# Mutating a nanobody against bacterial Hsp90

The target was the bacterial molecular chaperone Hsp90.

Target sequence: MSQTGKEYVMEKARELMDAHTCCAEAREAAQAWLDAIGTDKEAEMAENLIAELEEDLMPVEQLIAFAESEAGAGVFGDKAGEVAAHGRTIREAGGKYCDCPACAAVEAILEKKGELL

Starting nanobody, numbered sequentially along the chain: EVQVVESGGGLVQPGGSLRLSCAASGFPYPFEYARVGWYRQAPGNQHERVAIIYRSGHTIYPDSVKGRFTISRDNAKNTGYLQMNSLKSEDTAVYYCATRLTIFMRYSESYWGQGTQVTVSS

This is the structural model for those sequences.
């Protein structure tokens, strides 16, 4: 992969890990990849990271469906309606995914996934 | 209500095979968006992750089972599977299926079954 593309992804991985909304699994996968750079495990950890991040980006349609479900009420409580409305706002603006800083970092990393592999 | 139920455990001799099933229901969106994982626990030990399959189809196995265990899924049936071959006595444990939903990068919820016993004994 190009050195410039790898350096960009390293920067975005650190931004992801620093986001307070980053889940533990995404943080662990990013750290494992960063630790593996320059070793024979680098490609394996990159594959693991990409799979985790693709899993973590829930499409806005699935987010809305979850927020409107009984399971979503258990997670969001009385804010479930606000979550669904926010998802619709994202969709109306043409977005596919959540727009928080962690999601933005994930999208930036995934845009370069072909350079990691 | 999201439910996960394991089946397929039992008693088997060393070298034998078993296929575990993980039936899921009540998901508020298509099952394919949930990560499926298999875990095991022997008495007195912590849970050990033995297989993960992501939405992408990417799989992860620890060295202790790599080459012997295969995770798969049938999304049309809302079911995950664990094919276990060349079983050893150290594979004896209660096996759990867990499905994970990640929401907004901020939340992940895991839904666990009650477990199915696998015993490998002469």

All structures and mutational effects described here were computed, and none was measured by experiment.

## Mutant 1

The nanobody received Arg55Tyr in CDR2, and Phe104Tyr and Met105His in CDR3. Arg55 had hydrogen-bonded to target Glu54 and Glu55, while Phe104 lay against target Leu63, Val83 and Cys98. Met105 had paired its backbone with that of target Cys23 and touched Asp56, Ala102, Cys103 and Val106.

The mutant ranked lower than the starting design, which remained the running best. It could not be placed reliably on the target. Polar groups may have suited the two largely nonpolar CDR3 sites poorly, but no single mutation could be blamed.

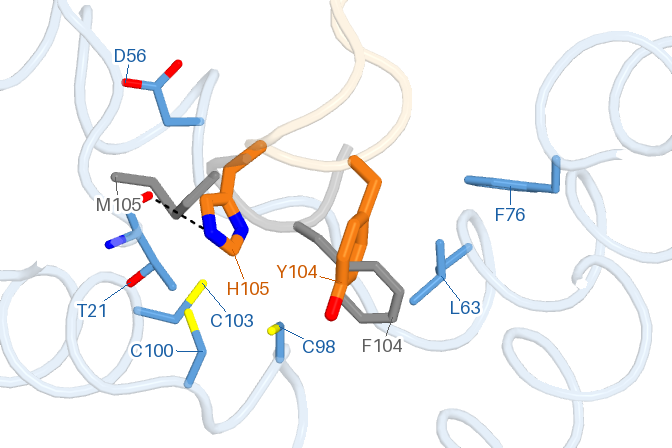
Met105His and Phe104Tyr are shown with old side chains in gray, new ones in orange, and target residues, including Asp56, Leu63 and Cys98, in blue. These views use one predicted model apiece and draw its polar contacts as dashes; some don't hold up in repeat predictions, and the text doesn't count them.

## Mutant 2

Tyr54Ile, Arg106His and Tyr107Gln were made together. Tyr54 had rested on target Ala51, Glu52 and Glu55, hydrogen-bonding to Glu52. Arg106 had touched target Thr21, and Tyr107 target Val75 and Phe76.

The calculation strongly disfavored this combination, and it was dropped. No dependable binding geometry emerged, so the loss of two aromatic contacts was only a possible cause.

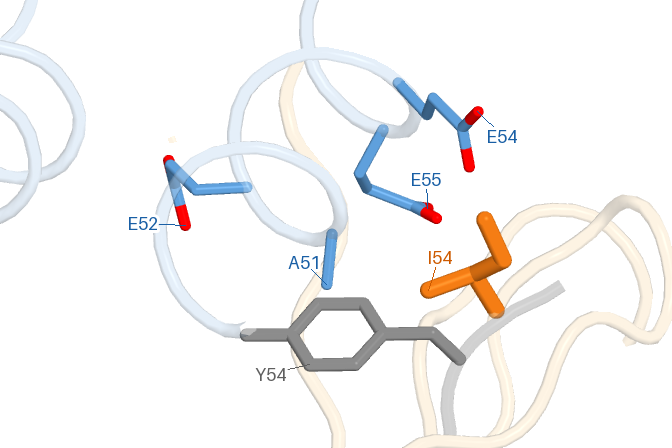
Tyr54Ile is shown beside target Ala51, Glu52, Glu54 and Glu55.

## Mutant 3

This mutant combined Pro30Tyr, Ile103Phe and Phe104Pro. Pro30, in CDR1, had no persistent target contact. In CDR3, Ile103 had touched target Phe66 and Phe76, and Phe104 target Leu63, Val83 and Cys98.

It was predicted to bind better and became the running best. Phe103 kept both aromatic partners, Pro104 kept target Leu63 and Cys98, and both reached target Met58, while Tyr30 made no lasting contact. The nanobody shifted, gaining a salt bridge from its Arg35 to target Glu52 and losing the contacts of its Pro28. A larger ring beside a rigid proline may have fitted the hydrophobic surface better, although the three effects were not separated.

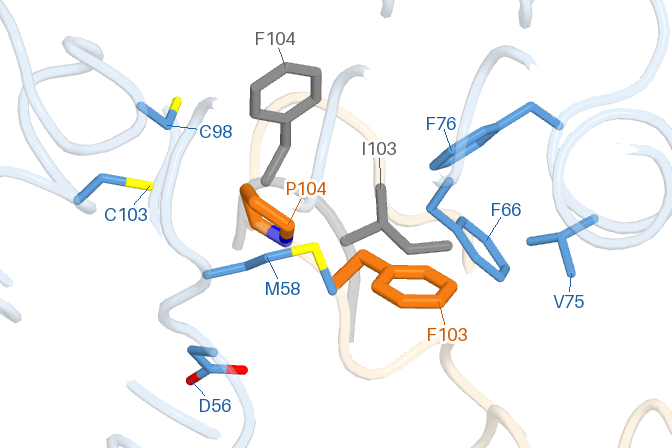
Phe104Pro and Ile103Phe are shown with target Met58, Phe66, Phe76 and Cys98.

## Mutant 4

Met105Arg replaced a CDR3 side chain that now sat among target Cys22, Cys23, Ala26, Asp56 and Ala102.

The mutant ranked below the running best, so methionine stayed. Arginine only grazed the site, and the nanobody's Pro104 lost target Met58 and Cys98. Despite the nearby aspartate, this mostly nonpolar pocket probably had little tolerance for a charged guanidinium group.

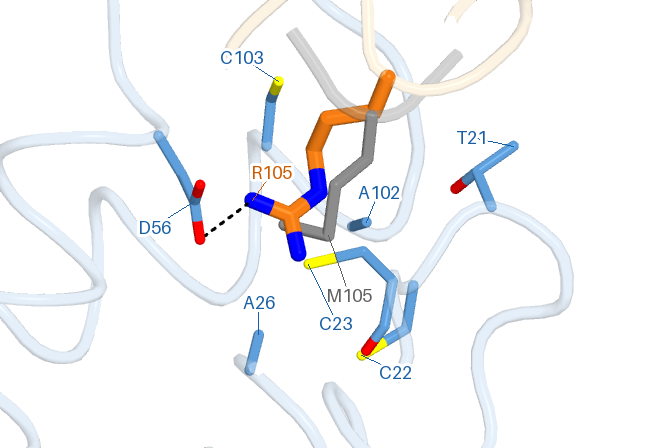
Met105Arg is shown among target Cys22, Cys23, Asp56 and Ala102.

## Mutant 5

In CDR2, His58Phe changed a residue that hydrogen-bonded to target Asn48 and leaned on Ala51.

The calculation favored the mutation, and it joined the running best. Phe58 kept the contact with target Ala51 but gave up the hydrogen bond, so the contacts alone did not explain the gain. One possibility is that a nonpolar ring cost less to remove from water.

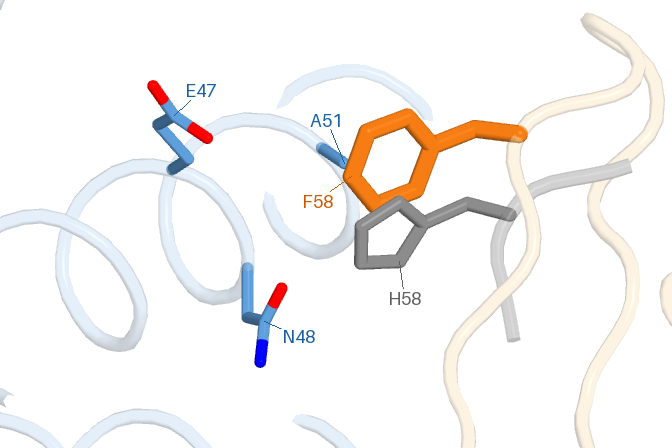
His58Phe is shown next to target Glu47, Asn48 and Ala51.

## Mutant 6

Arg35Trp altered a CDR1 residue that formed salt bridges with target Glu25, Glu52 and Asp56.

Predicted binding was worse, and arginine was retained. Trp35 touched only target Glu25. The nanobody's Arg100 took over the bridges to Glu52 and Asp56, but its Tyr107 lost a hydrogen bond to target His86. The acidic cluster appeared to be better served by two arginines than by one.

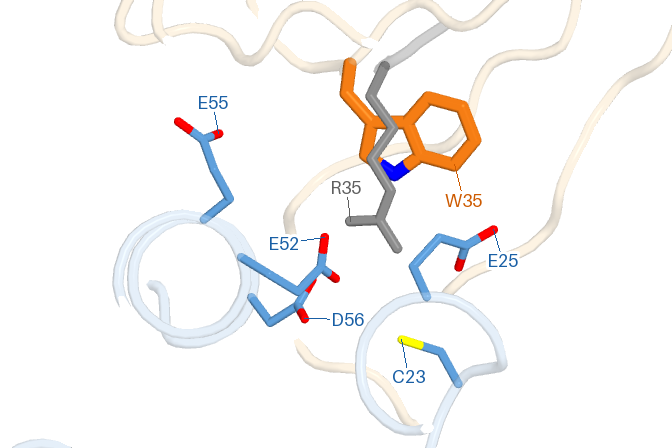
Arg35Trp is shown with target Glu25, Glu52 and Asp56.

## Mutant 7

Tyr54Arg, Arg100Phe and Tyr107Asp came next. Tyr54 had hydrogen-bonded to target Glu52, and Arg100 had formed a salt bridge with target Glu25. Tyr107 had lain against target Phe76 and Val83 while hydrogen-bonding to His86.

This mutant ranked far lower and was set aside. Its position on the target was uncertain. Removing a salt bridge and putting a carboxylate beside hydrophobic residues could both have contributed.

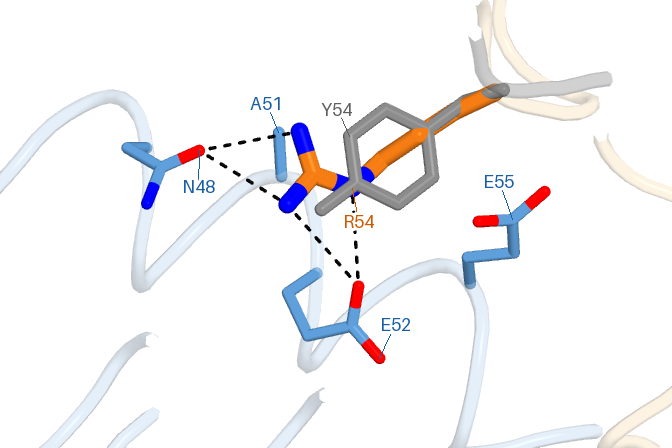
Tyr54Arg is shown near target Asn48, Ala51, Glu52 and Glu55.

## Mutant 8

Ile60Ala shortened a CDR2 side chain that rested on target Asn48.

The ranking was essentially unchanged, and the running best kept isoleucine. Ala60 scarcely reached target Asn48, but the nanobody's Phe58 now touched it, perhaps making up for a contact that had been minor anyway.

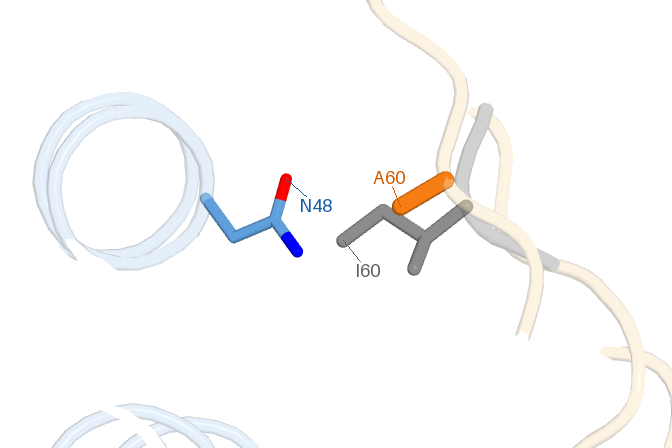
Ile60Ala is shown beside target Asn48.

## Mutant 9

Tyr107Phe removed the hydroxyl from a CDR3 residue that contacted target Phe76 and Val83 and hydrogen-bonded to His86.

The mutant was predicted to bind worse and was not kept. Phe107 touched target Val83 and His86, but the hydrogen bond and the Phe76 contact were gone. New interactions, including a hydrogen bond from nanobody Arg106 to target His86, did not make up the difference. The hydroxyl probably helped to position the ring as well as supplying a polar contact.

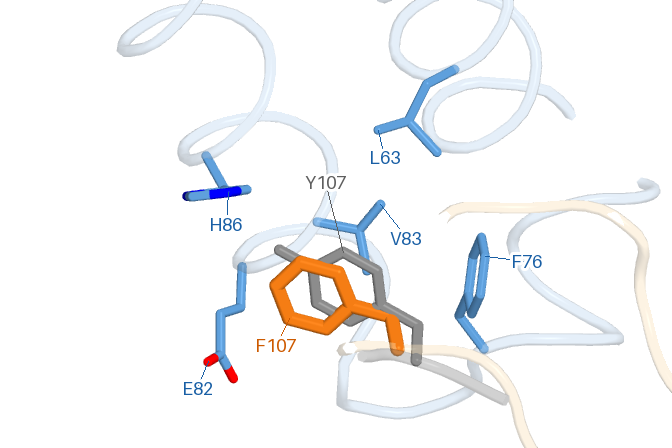
Tyr107Phe is shown with target Phe76, Val83 and His86.

## Mutant 10

Arg100Gly removed a CDR3 side chain that touched target Cys23 and formed a salt bridge with Glu25.

The calculation strongly disfavored glycine, so arginine stayed. No trustworthy model of the complex resulted. Lost charge pairing, lost packing and a more flexible loop were all plausible causes.

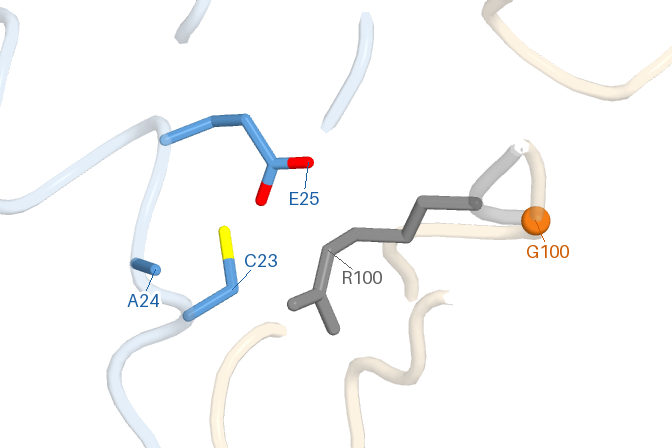
Arg100Gly is shown with the mutant laid onto the earlier design's pose, near target Cys23, Ala24 and Glu25.

## Mutant 11

Pro104Ser changed the CDR3 residue lying against target Met58, Leu63 and Cys98.

It ranked far below the running best and was discarded. Ser104 kept only target Cys98, and the salt bridge from nanobody Arg35 to target Asp56 disappeared, although nanobody Arg100 gained bridges. A small polar residue probably covered this hydrophobic patch poorly and may have loosened the loop.

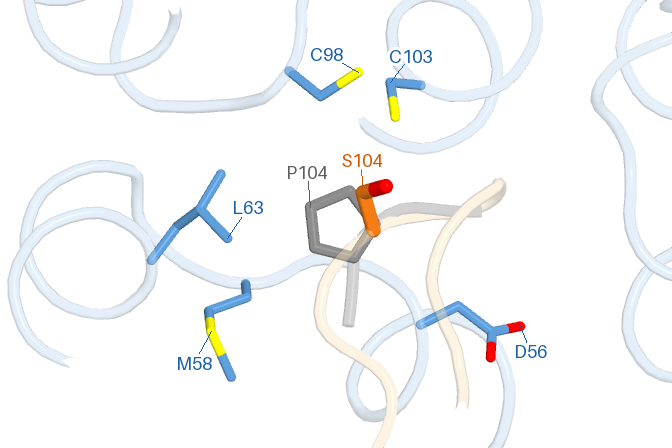
Pro104Ser is shown among target Met58, Leu63 and Cys98.

## Mutant 12

Tyr33Trp, Ile52Met and Tyr107Asn spanned all three CDRs. Tyr33 had contacted target Phe66, Ile52 had brushed target Glu25, and Tyr107 had engaged target Phe76, Val83 and His86.

Much worse binding was predicted, and none was carried forward. Trp33 still met target Phe66, but Met52 and Asn107 had no stable partners, and nanobody Pro104 lost target Met58 and Leu63. A cost from losing Tyr107 would agree with mutant 9, though its share here was unknown.

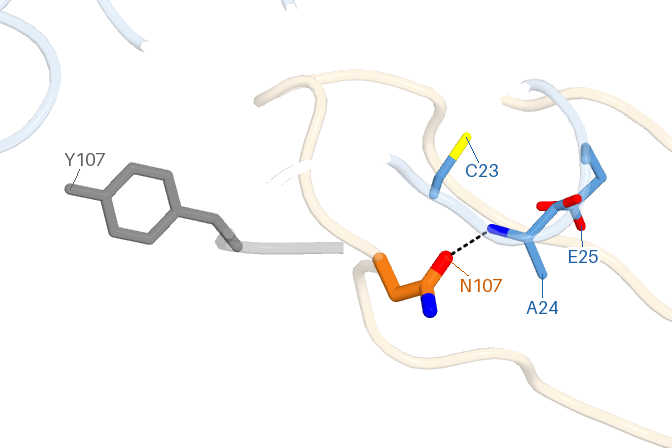
Tyr107Asn is shown with the old binder laid onto the new pose, along with target Cys23, Ala24 and Glu25.

## Mutant 13

Thr102Ala, Met105Val and Arg106Gly trimmed three CDR3 side chains. Thr102 had only skimmed target Glu55, Met105 had occupied the pocket around target Cys23 and Ala102, and Arg106 had touched target His86 and Cys100.

The set was heavily disfavored by the calculation, leaving the running best unchanged. Ala102 of the nanobody settled against target Glu55, but Val105 retained only target Asp56 and Ala102, and Gly106 merely grazed target Thr21. The smaller residues probably left too much of this surface uncovered.

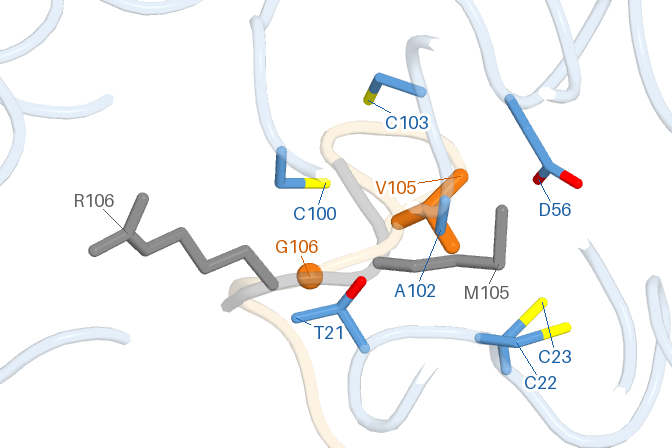
Met105Val and Arg106Gly are shown with target Thr21, Asp56, Cys100 and Ala102.

## Mutant 14

Phe27Tyr in CDR1 accompanied Ser56Leu and Ile60Val in CDR2. Phe27 had lain on target Gly74 and Val75, Ser56 had made a backbone hydrogen bond with target Glu55, and Ile60 had touched target Asn48.

The mutant ranked far lower and was not retained. There were no reliable contacts to explain why. Because position 60 had tolerated alanine, the other two mutations were the likelier causes.

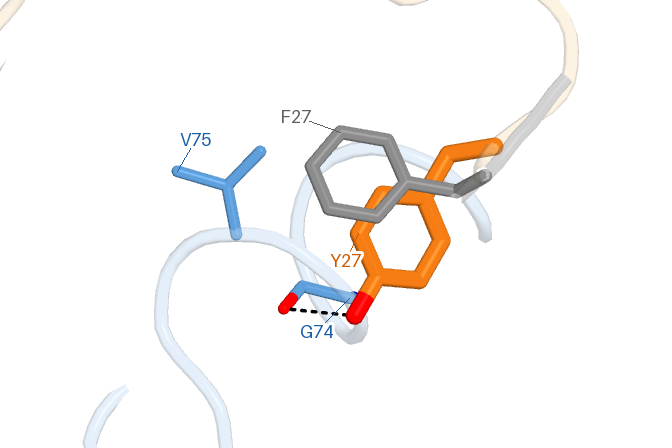
Phe27Tyr is shown beside target Gly74 and Val75.

## Mutant 15

Met105Val was now made alone, at the residue that contacted target Cys22, Cys23, Ala26, Asp56 and Ala102.

The nanobody was predicted to bind far worse, and methionine was kept. Although no convincing pose was found, this mutation alone could have accounted for the outcome of mutant 13. Short, branched valine presumably lacked methionine's reach and flexibility.

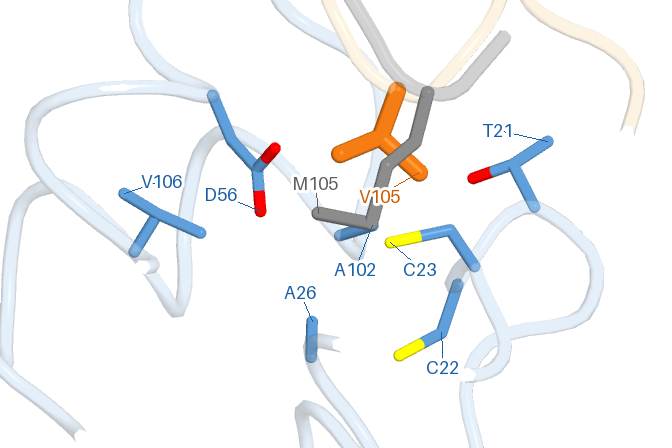
Met105Val is shown among target Cys22, Cys23, Ala26, Asp56 and Ala102.

## Mutant 16

Arg35Ser and Pro104Asn were combined with Met105Val. Arg35 had bridged target Glu25, Glu52 and Asp56, Pro104 had covered target Met58, Leu63 and Cys98, and Met105 had reached as far as target Ala26.

The calculation ranked this mutant much lower, and the running best stood. Ser35 made only a backbone hydrogen bond with target Glu55, and Asn104 touched target Cys98 and Cys103. Val105 contacted target Cys22, Ala102 and Cys103, with backbone hydrogen bonds to Cys23 and Asp56. These bonds apparently could not replace the lost salt bridges and nonpolar packing.

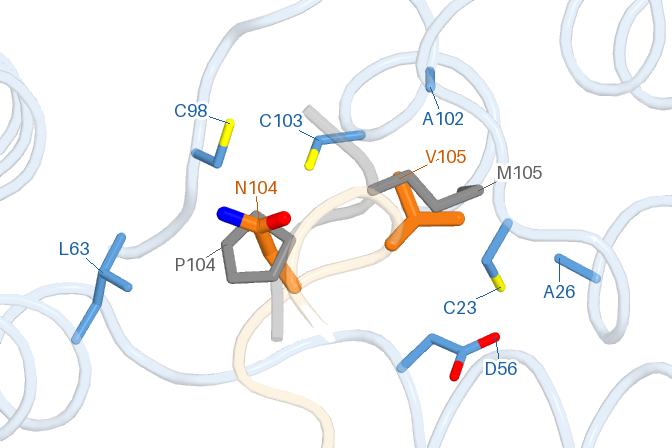
Met105Val and Pro104Asn are shown with target Cys23, Asp56, Cys98 and Cys103.

## What the target wants from a binder

The best design overall was mutant 5, which carried Pro30Tyr, His58Phe, Ile103Phe and Phe104Pro. It ranked far higher than the start, and its interface was predicted with moderate confidence.

Final sequence: EVQVVESGGGLVQPGGSLRLSCAASGFPYYFEYARVGWYRQAPGNQHERVAIIYRSGFTIYPDSVKGRFTISRDNAKNTGYLQMNSLKSEDTAVYYCATRLTFPMRYSESYWGQGTQVTVSS

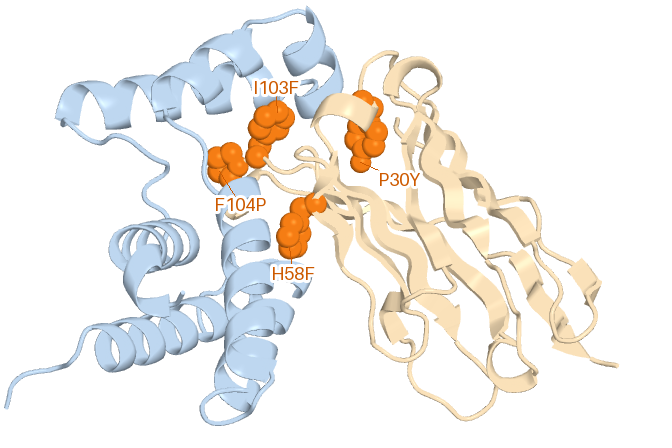
The final complex is shown with the target in pale blue, the nanobody in pale orange, and side chains that differ from the start as orange spheres.

The predictions favored a largely hydrophobic stretch in CDR3. Phe103 and Pro104, which arrived together, covered the surface around target Met58, Leu63 and Phe66. Position 105 did best with long, flexible, uncharged methionine. At position 107, tyrosine offered both a ring for target Phe76 and Val83 and a hydroxyl for His86.

Beside this patch, the predictions favored arginines at nanobody positions 35 and 100, facing the acidic cluster of target Glu25, Glu52 and Asp56. In CDR2, they preferred phenylalanine to histidine at position 58 and tolerated alanine at position 60. The nanobody's Phe27, Tyr54 and Arg106 also made contacts, but were never mutated alone.

The changes to avoid, by these calculations, were removing the arginine at 35 or 100, placing a small polar residue at 104, putting a charged or short branched residue at 105, and stripping the hydroxyl from Tyr107.